Fitting a minibinder to a GIY-YIG domain-containing protein

The site on this GIY-YIG domain-containing protein poses a problem of mixed chemistry. A helical surface rich in alanine and leucine lies beside a cluster of glutamates and arginines, so a binder has to cover nonpolar atoms while accommodating charges of both signs. The binder here is a helical miniprotein of 91 residues. Every structure and binding outcome described below comes from computational prediction, not from measurement.

Target sequence: MPELAESAPVAKPWFVYLVRAENGALYCGISDDPQRRFAQHQSGKGARFFHSSPAQALVFVEACADKGEALRREIAIKRMKKAAKEALILGWERAETIGLTEVPG

Starting binder sequence: SPEERARAEQALRRVEELVRSADFGPDIEQAVREGDDERIEGFYEVIKLKRDKVRRIAREHPGHPEIQARYREIDELYREFKALRAARRAQ

Modelled complex:
Amino acid sequence: MPELAESAPVAKPWFVYLVRAENGALYCGISDDPQRRFAQHQSGKGARFFHSSPAQALVFVEACADKGEALRREIAIKRMKKAAKEALILGWERAETIGLTEVPG
Amino acid sequence: SPEERARAEQALRRVEELVRSADFGPDIEQAVREGDDERIEGFYEVIKLKRDKVRRIAREHPGHPEIQARYREIDELYREFKALRAARRAQ
């Protein structure tokens, strides 16, 4: 496993993601394992954002080449207006339905 | 080489996802009928971002016909919606 192309000077893949809370609010974060991070949010061991409204669903995941790119994407997504975030979510749902997303889901 | 082929196949999958996740034609048509300029701007912003990412990938694979075709597809979509946005703002 580590002896393959990833054992060399490998930037591990990172992801930017959106989680919808039960009240409809959206949380944006980054992780190298967004499904595990989402489970942490659901269990109460994640972001304080979810203390007032529990994490309901992982609704967007985007693969990035490295953590630096994920951080830049997180900043950009956080600045988006609601309609743009909803457009990201809609597009991801369609791609996931067809099985084209690179992230578990 | 096998490595180059694997990288190109991964890049194509990424490009396919980006293009498919930006296919908002019917949704934009509906937003136009409803006069929902916020939704139109939201779709335009996402299409632009996805098109810019596909363009970067296409530049990394200049000899790959499928990747280049996908870039042309999303670039055409982007240009079409840019023109729609400009026309609505002129009214």

In the starting model, binder Phe24, Phe43 and Val46 cover the target's nonpolar stretch from Ala84 to Gly91. Binder Asp27 forms a salt bridge with target Arg94, and binder Lys53 forms one with target Glu62. Each step mutates the best design so far and is judged against it.

Step 1. Changing phenylalanine 43 to methionine, in the binder's third helix, is expected to give a far weaker binder. The ring rests against target Ala87 and Leu90, whereas the methionine variant cannot be placed reliably on the target. A flexible chain may be a poor substitute for a broad, rigid ring on this patch. Phe43 stays.

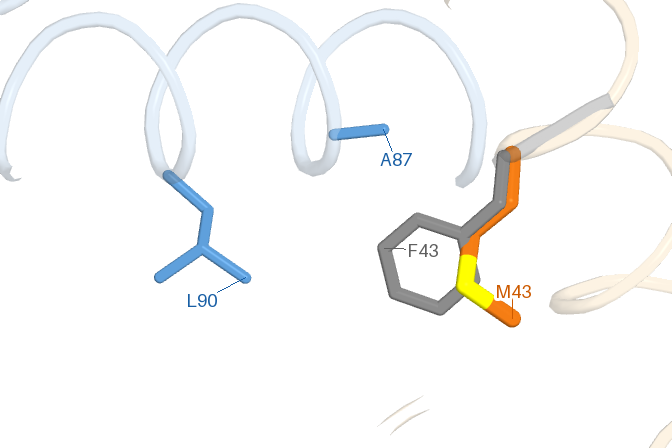
Phenylalanine 43 to methionine, overlaid on the earlier pose, with the old side chain in gray, the new one in orange, and target Ala87 and Leu90 in blue. Dashes in these pictures mark polar contacts in a single prediction; a bond that most other predictions lack is treated as absent in the text.

Step 2. With lysine 50 to valine, also in the third helix, the design is expected to be a much weaker binder. Lysine only grazes target Leu88, yet valine leaves the binding arrangement uncertain. So small a contact does not explain the loss; perhaps the position needs a polar group, or the branched valine suits the helix poorly. The mutation is dropped.

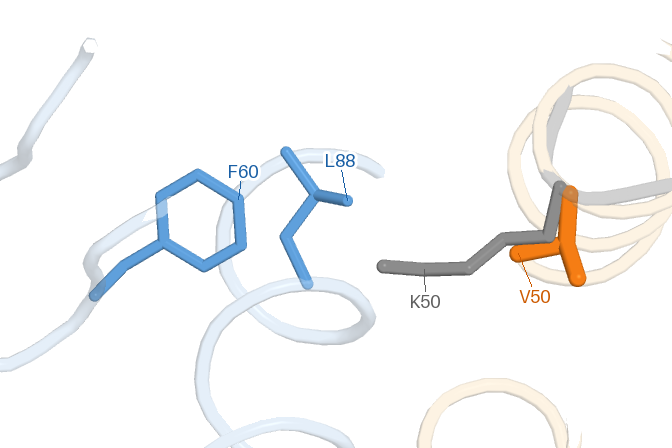
Lysine 50 to valine, overlaid on the earlier pose near target Phe60 and Leu88.

Step 3. Two third-helix mutations come together, isoleucine 40 to leucine and lysine 53 to glutamine, and the result is expected to be a stronger binder. Neither residue at position 40 keeps steady contact with the target. At position 53, the salt bridge to target Glu62 gives way to hydrogen bonds with Glu62 and Arg73, plus packing against Arg73. A neutral amide can partner both an acid and a base, which may suit this cluster, though neither mutation is tested alone. Both are carried forward.

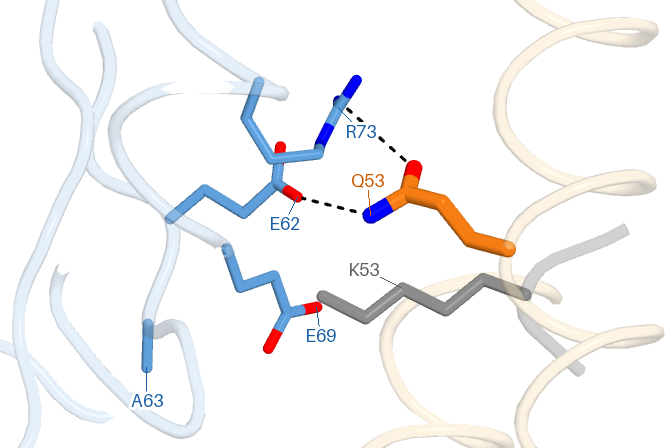
Lysine 53 to glutamine, with target Glu62, Glu69 and Arg73.

Step 4. Mutating the binder's new glutamine 53 to arginine leaves predicted binding about the same. Arginine replaces the hydrogen bonds with salt bridges to target Glu62 and Glu69, and binder Asp27 picks up contact with target Leu90. However, the new positive charge lies against target Arg73, and repulsion may cancel the gains. Gln53 is retained.

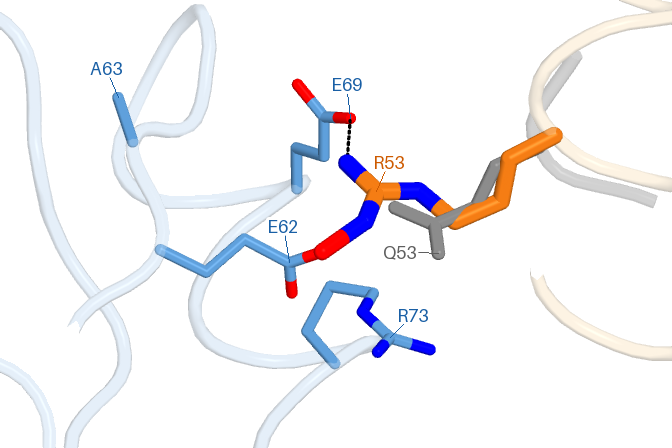
Glutamine 53 to arginine, among target Glu62, Glu69 and Arg73.

Step 5. Glutamate 45 to leucine, in the third helix, is expected to make a weaker binder. Glutamate lies against target Ala84, while leucine finds no lasting contact. Extra nonpolar surface seems to offer little when it does not settle on the target, and Glu45 remains.

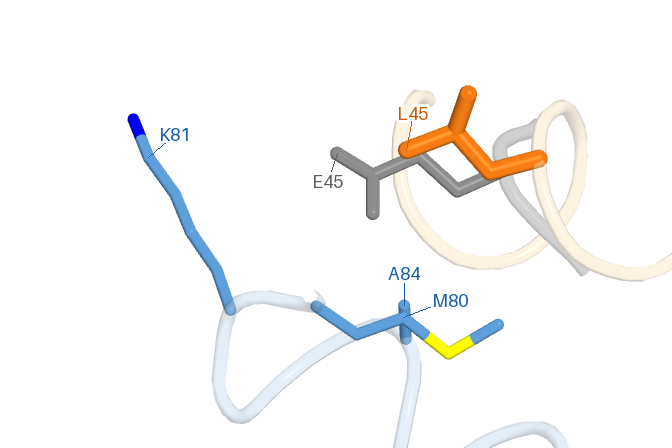
Glutamate 45 to leucine, beside target Met80, Lys81 and Ala84.

Step 6. When valine 46 is changed to leucine in the same helix, a far weaker binder is expected. Valine nestles among target Ala84, Ala87 and Leu88; with leucine, the model finds no dependable fit. Both side chains are nonpolar, so the likely difficulty is extra length in a snug space. Val46 is kept.

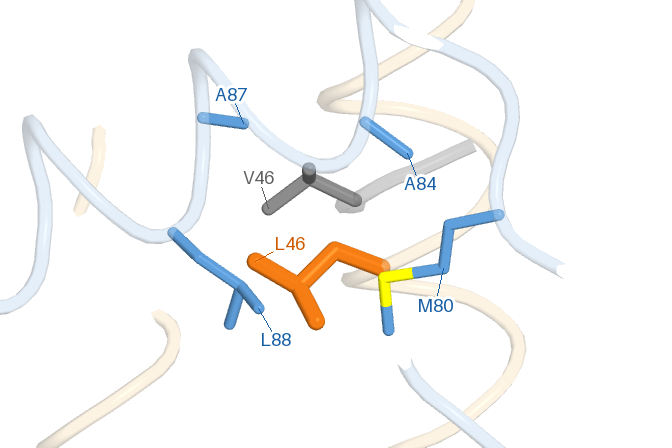
Valine 46 to leucine, with target Ala84, Ala87 and Leu88.

Step 7. The variant with glutamate 45 to asparagine is expected to be a much weaker binder and is set aside. Where glutamate touches target Ala84, asparagine yields no trustworthy complex to inspect. Since polar and nonpolar replacements both lose ground, glutamate's reach or charge may matter, possibly because target Lys81 is nearby, although no salt bridge is seen.

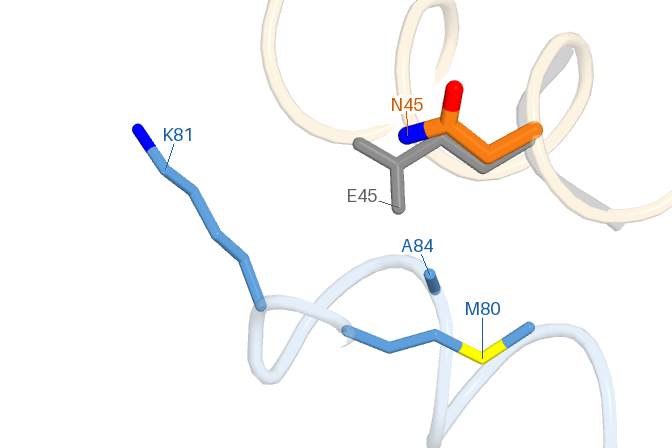
Glutamate 45 to asparagine, overlaid on the earlier pose by target Met80, Lys81 and Ala84.

Step 8. Arginine 20 to histidine in the first helix is paired with glutamate 38 to leucine in the third, and the design is expected to be a far weaker binder. Beforehand, Arg20 leans on target Leu100 and Glu38 brushes target Ala83. Afterward, the binder's placement is unresolved. Either mutation could be responsible, and neither is kept.

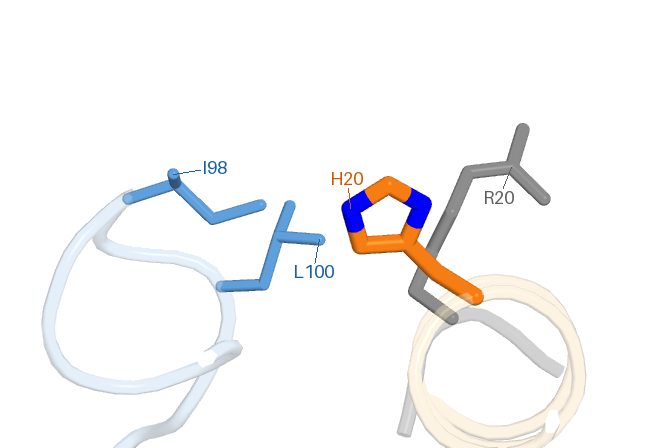
Arginine 20 to histidine, overlaid on the earlier pose near target Ile98 and Leu100.

Step 9. In the second helix, aspartate 27 to tryptophan is expected to give a comparable binder. The salt bridge to target Arg94 is exchanged for ring packing against Leu90 and Arg94. Meanwhile, binder Asp23 engages that arginine through packing, a salt bridge and a backbone hydrogen bond. The trade appears to be even, so Asp27 stays.

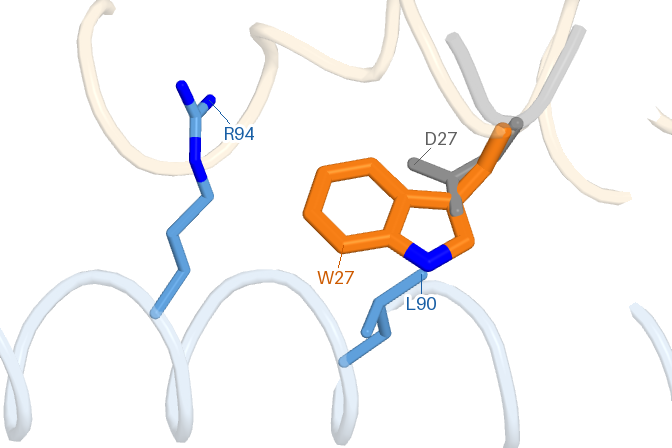
Aspartate 27 to tryptophan, with target Leu90 and Arg94.

Step 10. Arginine 20 to aspartate, made alone, is expected to produce a much weaker binder. Arginine reaches target Leu100, but the aspartate variant has no well-defined position on the target. A short acid probably cannot supply the packing of arginine's long chain, and the reversed charge may also contribute. Arg20 is retained.

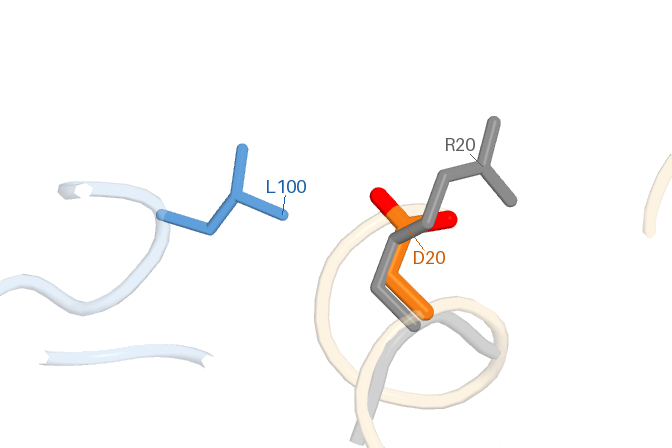
Arginine 20 to aspartate, overlaid on the earlier pose beside target Leu100.

Step 11. After aspartate 27 to phenylalanine, predicted binding is essentially unchanged. Like tryptophan, this ring gives up the salt bridge and lies against target Leu90 and Arg94, while binder Asp23 gains a backbone hydrogen bond to the arginine. Aromatic packing and charge pairing seem to serve about equally here, and the best design so far keeps Asp27.

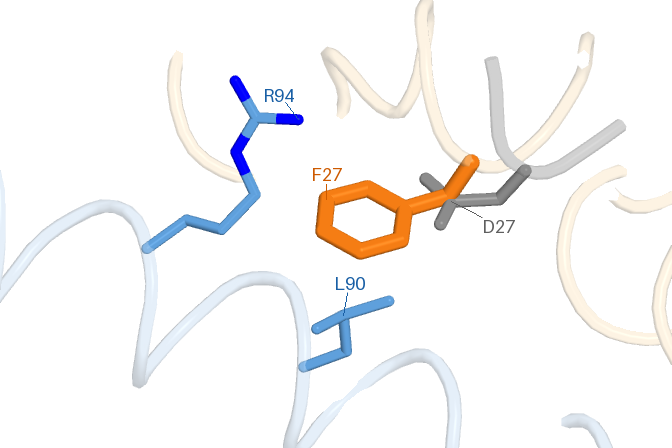
Aspartate 27 to phenylalanine, with target Leu90 and Arg94.

Step 12. Taking valine 46 to tyrosine is expected to leave a far weaker binder. Valine's close fit against target Ala84, Ala87 and Leu88 gives way to an uncertain complex. Together with the leucine result, this suggests there is little room for a larger side chain, whether aliphatic or aromatic. The mutation is discarded.

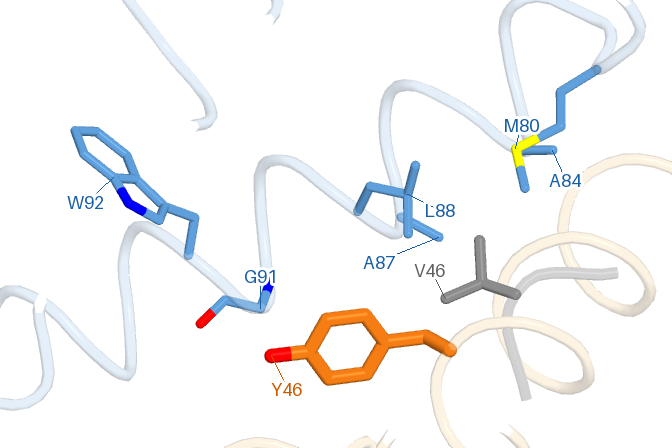
Valine 46 to tyrosine, with target Ala84, Ala87, Leu88 and Trp92.

Step 13. With glutamate 17 to tyrosine, in the first helix, the design is expected to be a stronger binder. Glutamate touches target Thr101, whereas tyrosine settles against target Glu62, Trp92 and Ala95. The ring plausibly covers nonpolar surface that the acid leaves open, and removing a negative charge near Glu62 may help too. Tyr17 joins the best design so far.

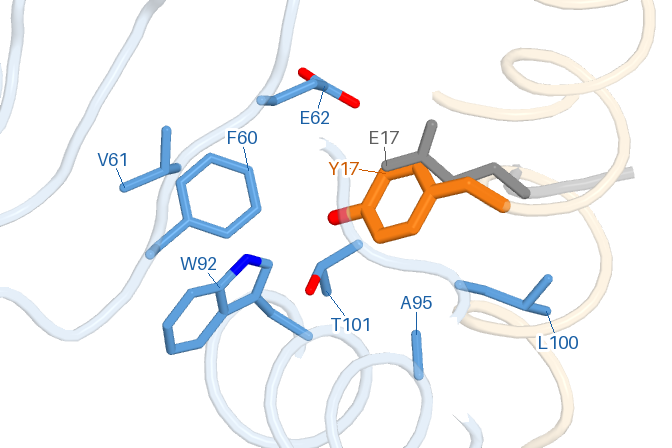
Glutamate 17 to tyrosine, among target Glu62, Trp92, Ala95 and Thr101.

Step 14. Arginine 7 to histidine, early in the first helix, is expected to give a binder of similar strength. Arginine skims target Pro9 and Val10, and histidine makes no persistent contact. There seems to be little at stake at this edge of the interface, and the mutation is not adopted.

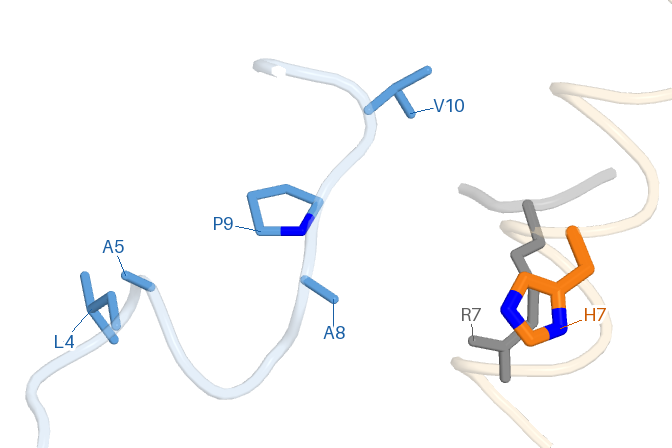
Arginine 7 to histidine, near target Ala8, Pro9 and Val10.

Step 15. Changing arginine 14 to valine, further along that helix, makes little difference to predicted binding. Arginine contacts target Cys64 and forms a salt bridge with Glu69. Valine does neither, although binder Phe43 gains contact with target Leu90. That gain may compensate, or the salt bridge may simply be worth little. Arg14 stays.

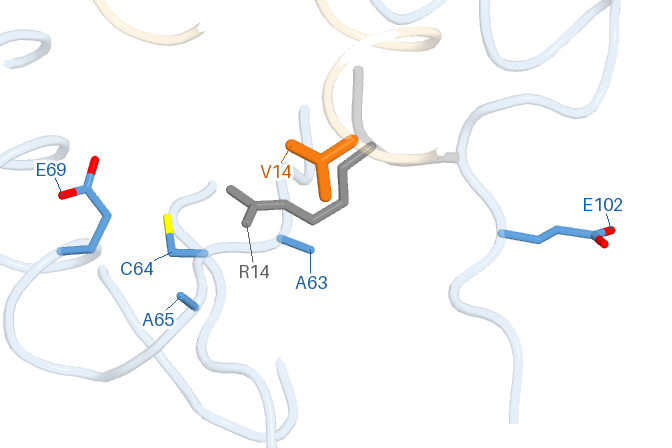
Arginine 14 to valine, with target Ala63, Cys64 and Glu69.

Step 16. Lysine 50 to asparagine, in the third helix, is expected to yield a stronger binder. A glancing contact with target Leu88 is replaced by a hydrogen bond to target Arg73. Binder Arg14 gains packing and a salt bridge with target Glu62, and binder Leu49 reaches target Ala76, while binder Gln53 stops packing against Arg73. Given the loss with valine, this position seems to favor a polar group, especially one that can accept a hydrogen bond from arginine. Asn50 is kept.

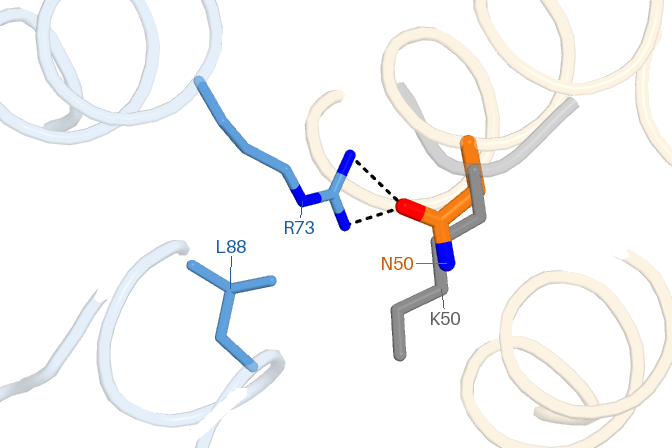
Lysine 50 to asparagine, with target Arg73 and Leu88.

The best design overall carries glutamate 17 to tyrosine, isoleucine 40 to leucine, lysine 50 to asparagine and lysine 53 to glutamine. It is expected to be a far stronger binder than the starting design, and its interface is modelled with confidence.

Final binder sequence: SPEERARAEQALRRVEYLVRSADFGPDIEQAVREGDDERLEGFYEVIKLNRDQVRRIAREHPGHPEIQARYREIDELYREFKALRAARRAQ

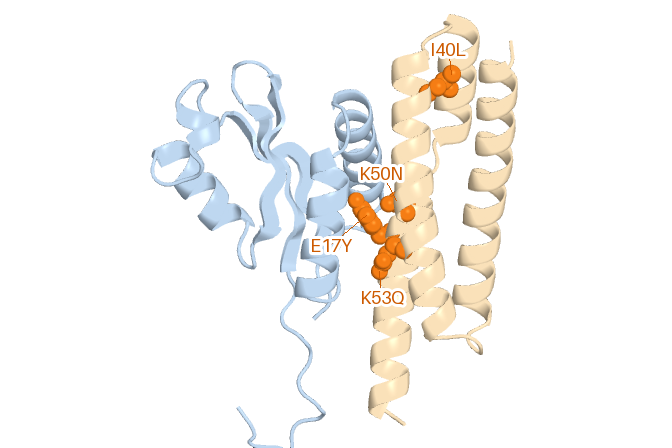
The final complex, with the target in pale blue, the binder in pale orange and the side chains that differ from the start as orange spheres.

On this target's nonpolar stretch, the predictions favor a closely fitted set of binder side chains: Phe24 against target Ala87, Leu90 and Gly91, a ring at position 43, and a compact valine at 46. Beside them, they favor tyrosine at binder position 17, reaching target Trp92 and Ala95, and the long side chains of binder Arg20 and Glu45, against target Leu100 and Ala84 respectively.

Facing the charged cluster, the predictions favor neutral amides over lysines. In the final model, binder Asn50 hydrogen-bonds to target Arg73 and binder Gln53 to target Glu69, though the benefit of Gln53 is never separated from that of Leu40, and arginine does about as well at 53. Binder positions 7, 14 and 27 tolerate the replacements tried. The predictions argue against larger residues at 46, methionine at 43, valine at 50, aspartate at 20, and leucine or asparagine at 45.